# Tuning a nanobody against Target of myb1

The target, Target of myb1 membrane trafficking protein: MDFLLGNPFSSPVGQRIEKATDGSLQSEDWALNMEICDIINETEEGPRDAVRAVKKRIVGNKNFHEVMLALTVLETCVKNCGHRFHVLVASQDFVESVLVRTILPKNNPPTIVHDKVLNLIQVSTRAGRAGHHVGLAGEAGVILGGRQGPPHWPKPPQPCPSQEPR

The starting nanobody: EVQLVESGGGVVQPGGSLRLSCAASGFTIRDFLMAWYRQAAGIERELIASINYAGDTDYVDSVKGRFTISRDNSENTMYLQMNSLRAEDTGLYYCARIRLATGLPKYWGQGTLVTVSS

Computed backbone of the complex, before any changes:
Amino acid sequence: MDFLLGNPFSSPVGQRIEKATDGSLQSEDWALNMEICDIINETEEGPRDAVRAVKKRIVGNKNFHEVMLALTVLETCVKNCGHRFHVLVASQDFVESVLVRTILPKNNPPTIVHDKVLNLIQVSTRAGRAGHHVGLAGEAGVILGGRQGPPHWPKPPQPCPSQEPR
Amino acid sequence: EVQLVESGGGVVQPGGSLRLSCAASGFTIRDFLMAWYRQAAGIERELIASINYAGDTDYVDSVKGRFTISRDNSENTMYLQMNSLRAEDTGLYYCARIRLATGLPKYWGQGTLVTVSS
């Protein structure tokens, strides 16, 4: 019975995460990343299903483009999802088995992946204490009121200055 | 299944105060981006205030300093405290649950009328 639960992309949120982290994407699909957040918040199984799918795209994946897309999905969800999701990604098991594992020297991750993971470790372990700056107030990237904007939705906070201007 | 029910509207003099309530059922209000909109006669509904899962709030300039959005997660209820009311605040007030993918309401309440008469 439980052996039928082996496909982490079969759930509704898992299907979106698979699409949002497909290596053929040229850039982040911000609208899809926000839809993933909606599903996580709307469904009982969404948080666990999302963690399973994100973990599948990160752990052991040599396609670092897919890994970066998945880390972006994870960051978007940390900034926009409620408590049930934060408990899972702040857990020692998730931080160690997914995030820390990805940056081990033997995996030789690109600098950009390494730096993203370190930032996420800090943000995910603090999520329950300081979420107010990660919330909606412009930094979460939601444009209320349905106004037309540029083709890409608001982005997550910029990386450190050594990476890129805006 | 999802329902939003506004209450607390009424008639008030300029400079007065009202507190609106939005009782939510069918979902946990804490987990969602929630907002208040208002609609004056002959005008489209306009966003006035929002509160997210983390409790961060935002306001349009015309109500900043006068209105306060809040919630009580134990009562599954959102509030709008309106102080220093003006005639231009007259209208129907709606609470809404926002879909993040679009930034637009997925669910609305039926609205509660606020009349500021002078």
């Amino acid at each position: 019975m439980d052996f039928l639960l082996g496909n982490p992309f079969s759930s509704p949120v898992g299907q979106r995460i698979e699409k949002a982290t497909d290596g053929s994407l040229q850039s982040e699909d911000w609208a899809l990343n926000m839809e993933i957040c909606d599903i996580i918040n709307e469904t009982e199984e969404g948080p666990r299903d999302a963690v399973r799918a994100v973990k599948k795209r990160i752990v052991g994946n040599k396609n670092f483009h897919e890994v970066m897309l998945a880390l972006t999905v994870l960051e978007t969800c940390v900034k926009n999802c409620g408590h049930r999701f934060h408990v899972l990604v702040a857990s020692q098991d998730f931080v160690e088995s997914v995030l820390v594992r990805t940056i081990l020297p033997k995996n030789n991750p690109p600098t950009i992946v390494h730096d993203k993971v370190l930032n996420l470790i800090q943000v995910s372990t603090r999520a329950g204490r300081a979420g107010h700056h990660v919330g909606l107030a412009g930094e979460a990237g939601v444009i209320l009121g349905g106004r037309q904007g540029p083709p890409h939705w608001p982005k997550p906070p910029q990386p450190c200055p050594s990476q890129e201007p805006r | 299944e999802v329902q939003l029910v506004e209450s607390g509207g009424g008639v008030v003099q300029p400079g007065g105060s009202l507190r609106l309530s939005c009782a939510a059922s069918g979902f946990t209000i804490r987990d969602f981006l929630m907002a208040w909109y208002r609609q004056a006669a002959g005008i489209e509904r306009e966003l006035i205030a929002s509160i997210n899962y983390a409790g961060d709030t935002d306001y349009v300039d015309s109500v900043k300093g006068r209105f306060t959005i809040s919630r009580d997660n134990s009562e599954n209820t959102m509030y709008l405290q309106m102080n220093s009311l003006r005639a231009e605040d007259t209208g129907l007030y709606y609470c809404a649950r926002i879909r993040l993918a679009t930034g637009l309401p997925k669910y609305w309440g039926q609205g509660t009328l606020v009349t500021v008469s002078s």

The site includes a helical stretch rich in acidic residues (target E35, D38 and E42), a neighboring patch from V78 to H86, and loop segments around H132 and L144. The structures and binding effects described here, however plausible, are computed rather than measured.

Each candidate is a mutation of the template, the best design so far, and is compared with it. Only a mutation predicted to improve binding is carried forward.

## Contacts across the three CDRs

Binder F32 in CDR1 rests against target N41 and E42. Would ordering F32V give a better binder than the template?

Prediction: No, a far worse one. Valine reaches only N41, and the nanobody shifts, losing contacts with target V78, K79 and L144. The broad aromatic ring probably helps seat the whole binder.

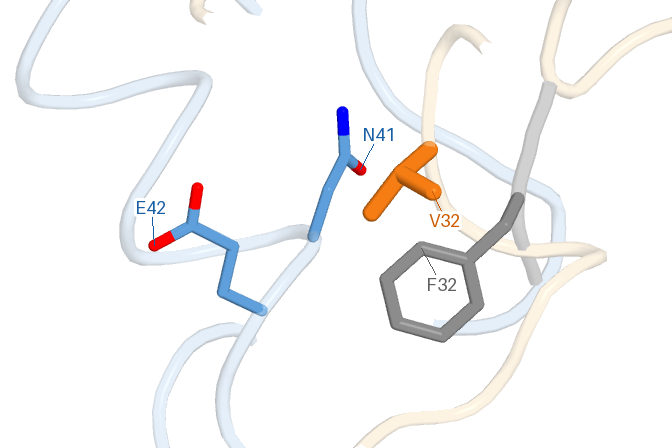
F32V beside target N41 and E42, with the old side chain gray, the new one orange and target residues blue. Throughout, dashed lines are the polar contacts of just the one model drawn; some don't hold up in repeat predictions, and the text doesn't count them.

Binder A54 in CDR2 just grazes target G131. How does A54Y change affinity?

Prediction: It probably lowers it. The tyrosine hydrogen-bonds to target H86 and the V78 backbone, and touches K79 and V134. However, binder Y53 loses its own hold on V78 and K79, so the new ring seems to displace a well-placed neighbor.

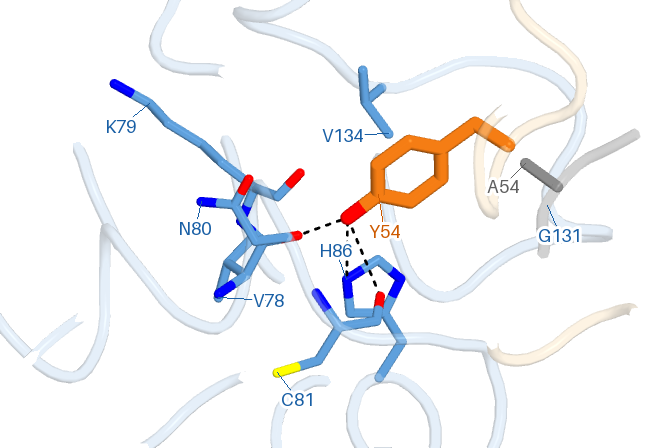
A54Y with target V78, K79, H86, G131 and V134.

Binder L104 in CDR3 lightly brushes target G145 and G146. What binding outcome is expected from L104P?

Prediction: Binding is likely to be severely impaired. Proline makes no lasting contact. Although the shifted binder gains contacts at target D38 and N80, its L33 and I98 leave target L144, and its R97 loses a salt bridge to target E42. Proline's restricted backbone may distort CDR3.

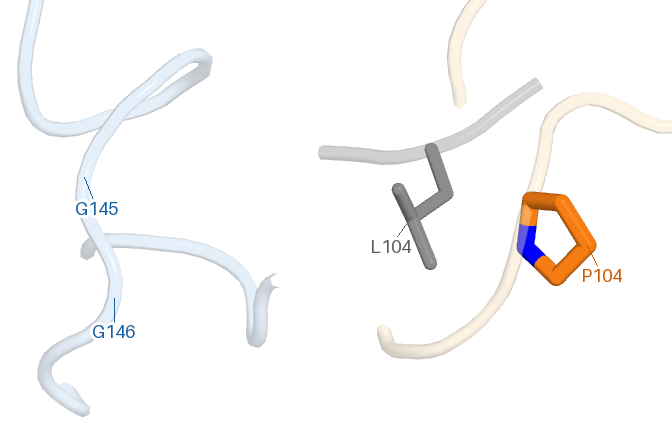
L104P beside target G145 and G146.

Binder R99 in CDR3 forms salt bridges with target D38 and E42. Does R99G make a worse binder than the template?

Prediction: Yes, it binds far worse. Glycine hardly reaches D38, both bridges vanish, and binder I98 slips off target L144. This acidic surface appears to need the positive charge, and glycine may also loosen the loop.

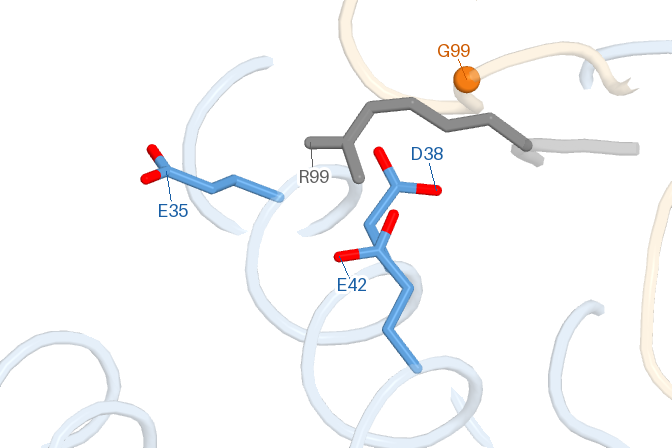
R99G with target E35, D38 and E42.

Binder D56 in CDR2 has only glancing contact with target G131, H132 and H133. Would ordering D56K give a better binder?

Prediction: No, an equivalent one. Lysine merely skims target G138, and binder R99 loses its bridge to target E42 as the binder settles differently. Tolerance of a charge reversal suggests that position 56 contributes little.

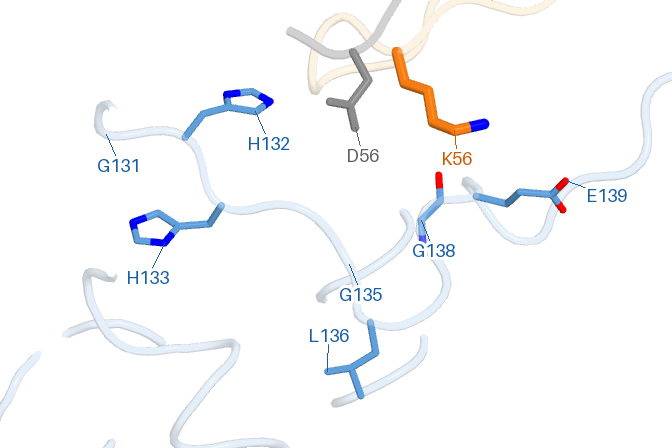
D56K near target G131, H132, H133 and G138.

Binder L100 in CDR3 nestles against target C37 and D38, and its backbone hydrogen-bonds to D38. How does L100N change affinity?

Prediction: It probably lowers it. Asparagine keeps the backbone bond, touches target M34 and D38, and adds a hydrogen bond to D38, but it leaves C37 and the binder docks differently. The polar bond apparently cannot replace leucine's nonpolar fit.

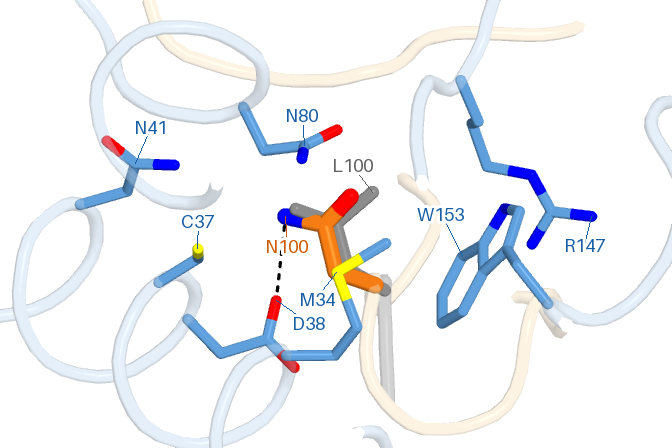
L100N with target M34, C37 and D38, the old binder superimposed on the new pose.

## CDR1 and CDR3 along the acidic helix

Binder T28 in CDR1 has no consistent contact with the target. What binding outcome is expected from T28S?

Prediction: Binding is likely comparable to the template's. Serine also stays clear of the target, as might be expected of a conservative change outside the interface. Binder L33 and I98 do lose touch with target L144, and the contacts do not explain why this costs so little.

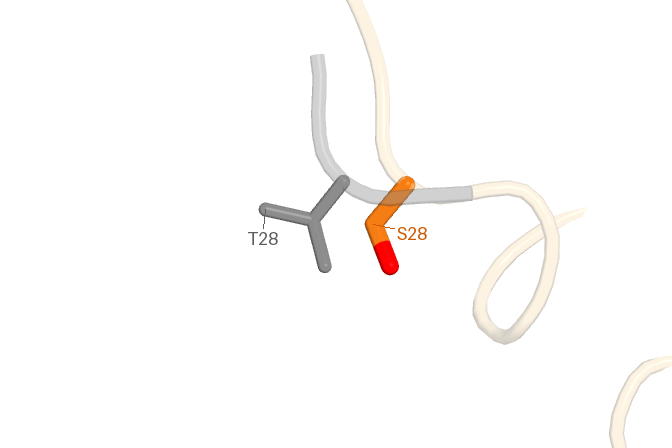
T28S, with no target residue near enough to draw.

The template still has F32 lying against target N41 and E42. Does F32A make it a worse binder?

Prediction: Yes, it binds far worse. Alanine holds neither contact, and the nanobody takes up a different orientation. Together with the valine result, this suggests that small nonpolar side chains cannot fill the space the ring occupies.

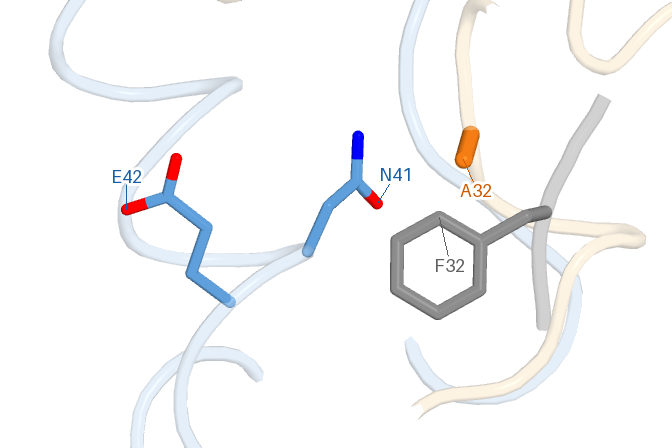
F32A beside target N41 and E42.

Binder D31 in CDR1 hydrogen-bonds through its backbone to target N41. Would ordering D31Y give a better binder?

Prediction: No, a far worse one. No reliable bound arrangement emerges, so there are no new contacts to interpret. The ring may be too bulky here, or the lost negative charge may matter near target R84.

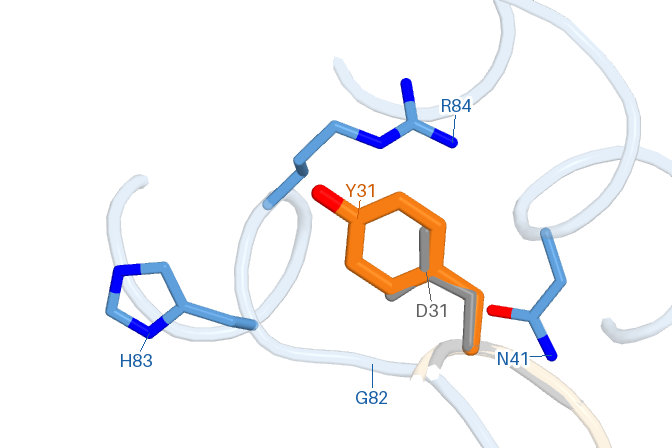
D31Y superimposed on the earlier design's pose, with target N41, G82, H83 and R84.

Binder A101 in CDR3 touches target E35, and its backbone hydrogen-bonds to target D38. How does A101G change affinity?

Prediction: It probably lowers it. The backbone bond survives, but the E35 contact goes. Binder L100 also leaves target C37, while binder R99 settles against D38. Even a methyl group seems useful here, for contact or for steadying the loop.

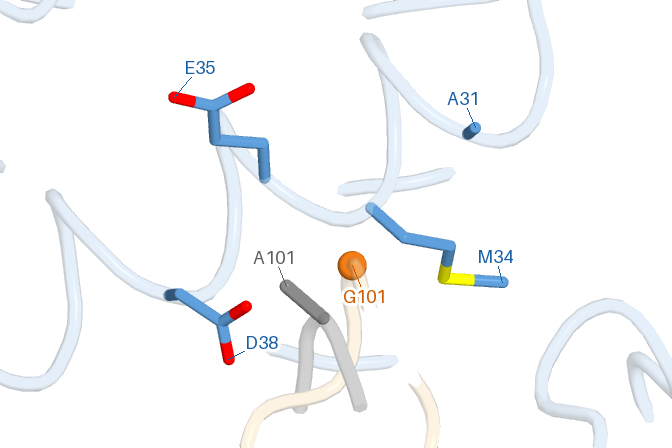
A101G with target A31, M34, E35 and D38.

## CDR1 between target L144 and N41

Binder L33 in CDR1 makes a hydrophobic contact with target L144. What binding outcome is expected from L33N?

Prediction: Binding is likely to be severely impaired. The candidate cannot be placed on the target with confidence, so any explanation is tentative. Binder L33, L47 and I98 all meet L144 in the template, and a polar amide would suit that oily cluster poorly.

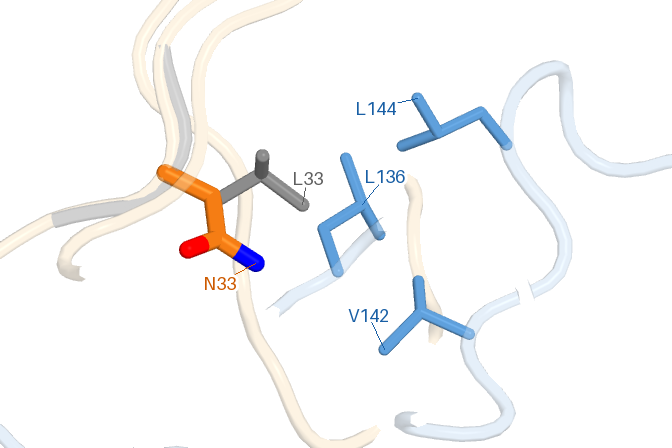
L33N superimposed on the earlier design's pose, with target L136, V142 and L144.

Binder D31 has a backbone hydrogen bond to target N41 as its only steady contact. Does D31E make a worse binder than the template?

Prediction: No, it binds better, and this candidate becomes the template. Glutamate keeps the N41 bond and lies along target G82, H83 and R84. It hydrogen-bonds to the backbones of H83 and R84 and forms a salt bridge with R84. One extra methylene probably brings the same charge within reach of these partners.

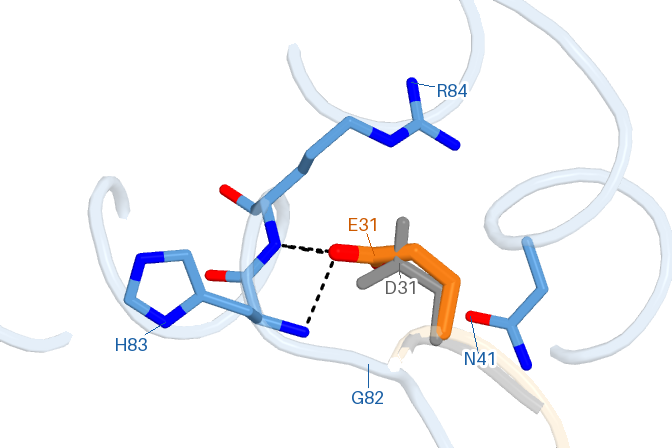
D31E with target N41, G82, H83 and R84, the old binder superimposed on the new pose.

## CDR3 and the rim of the site

In the template carrying E31, binder A101 touches target M34 and E35 and keeps its backbone bond to D38. Would ordering A101R give a better binder?

Prediction: Yes, a better one, so the template now carries both D31E and A101R. Arginine retains those contacts, reaches target A31 and forms a salt bridge with E35. Its long stem and positive tip appear to suit the acidic helix, where glycine offers less contact than alanine.

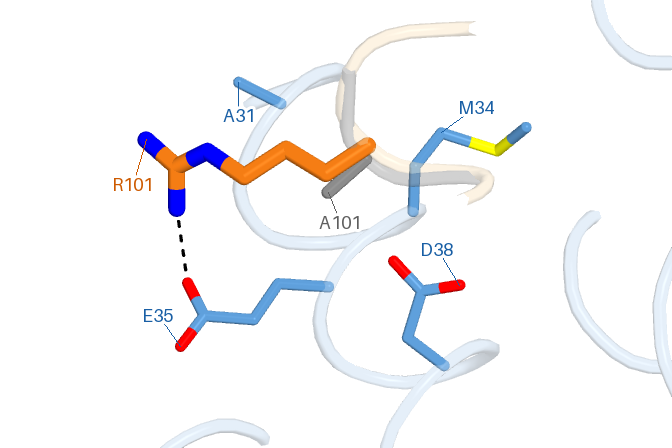
A101R with target A31, M34, E35 and D38, the old binder superimposed on the new pose.

Binder D56 now sits at the fringe of target H133 and V134. How does D56T change affinity?

Prediction: It probably leaves it unchanged. Threonine finds no regular partner on the target. Acidic, basic and neutral side chains perform alike here, consistent with a peripheral position.

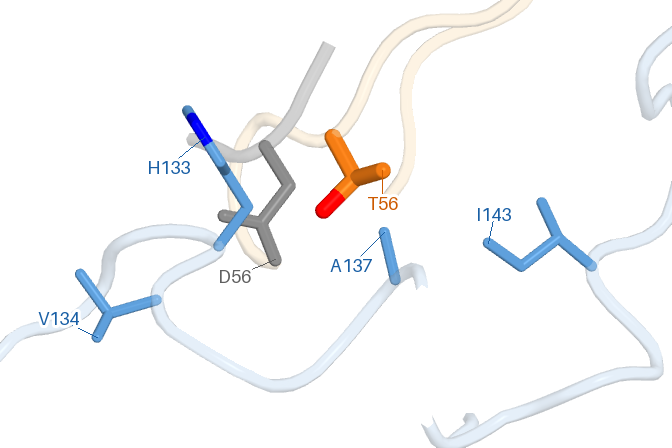
D56T near target H133, V134, A137 and I143.

Binder L104 now leans against target G145. What binding outcome is expected from L104T?

Prediction: Binding is likely comparable to the template's. Threonine gives up the contact at no evident cost. This suggests that the earlier penalty for proline comes from its backbone constraints more than from removing leucine.

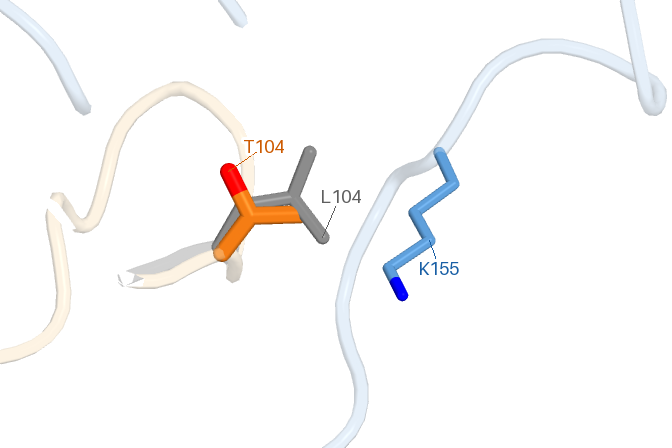
L104T near target K155, the old binder superimposed on the new pose.

Binder E31 engages target N41, G82, H83 and R84, including the salt bridge to R84. Does E31D make a worse binder than the template?

Prediction: Yes, it binds worse, so E31 stays. Aspartate makes only faint contact with N41, H83 and R84. The reversal supports the idea that side-chain length matters here, even with binder R101 present.

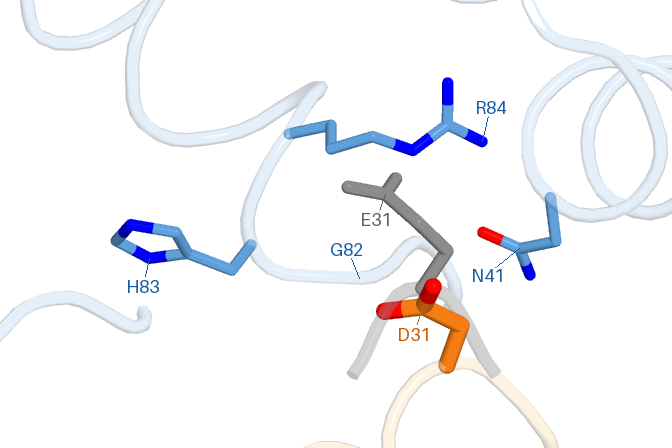
E31D with target N41, G82, H83 and R84.

## The whole interface

The best design carries D31E and A101R. It is predicted to bind far better than the starting nanobody, and its interface is modelled with confidence.

Its sequence: EVQLVESGGGVVQPGGSLRLSCAASGFTIREFLMAWYRQAAGIERELIASINYAGDTDYVDSVKGRFTISRDNSENTMYLQMNSLRAEDTGLYYCARIRLRTGLPKYWGQGTLVTVSS

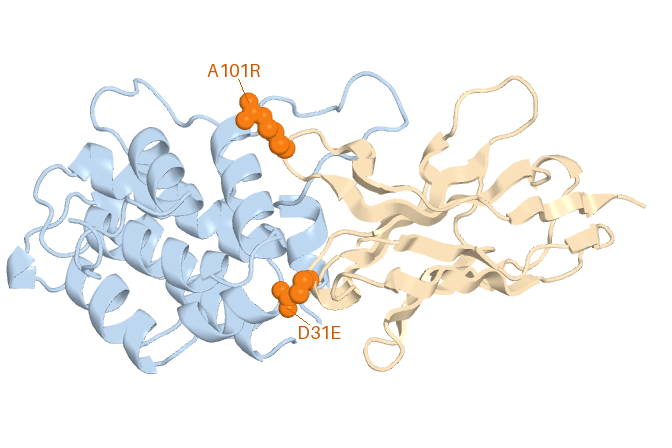
The final complex, with the target pale blue, the binder pale orange and the side chains changed by D31E and A101R as orange spheres.

The predictions favor complementary charges on side chains long enough to reach their partners. Binder position 31 prefers glutamate for target R84 and the nearby backbone. The acidic helix favors arginine at binder 101, facing target E35. R99 also looks worth keeping, although its salt bridges do not persist in the final model, where binder R97 and K106 pair with target E42.

They also favor an aromatic ring at binder 32 against target N41 and E42, leucine at binder 33 against target L144, and leucine at binder 100 against target C37. Binder Y53 is best left room to meet target V78 and K79. Binder positions 28, 56 and 104 tolerate some change without predicted gain.

On the binder, the changes to avoid are small side chains at 32, tyrosine at 31 or 54, asparagine at 33 or 100, glycine at 99 or 101, and proline at 104. In these predictions, a new hydrogen bond does not pay when it comes at the cost of a well-fitted contact.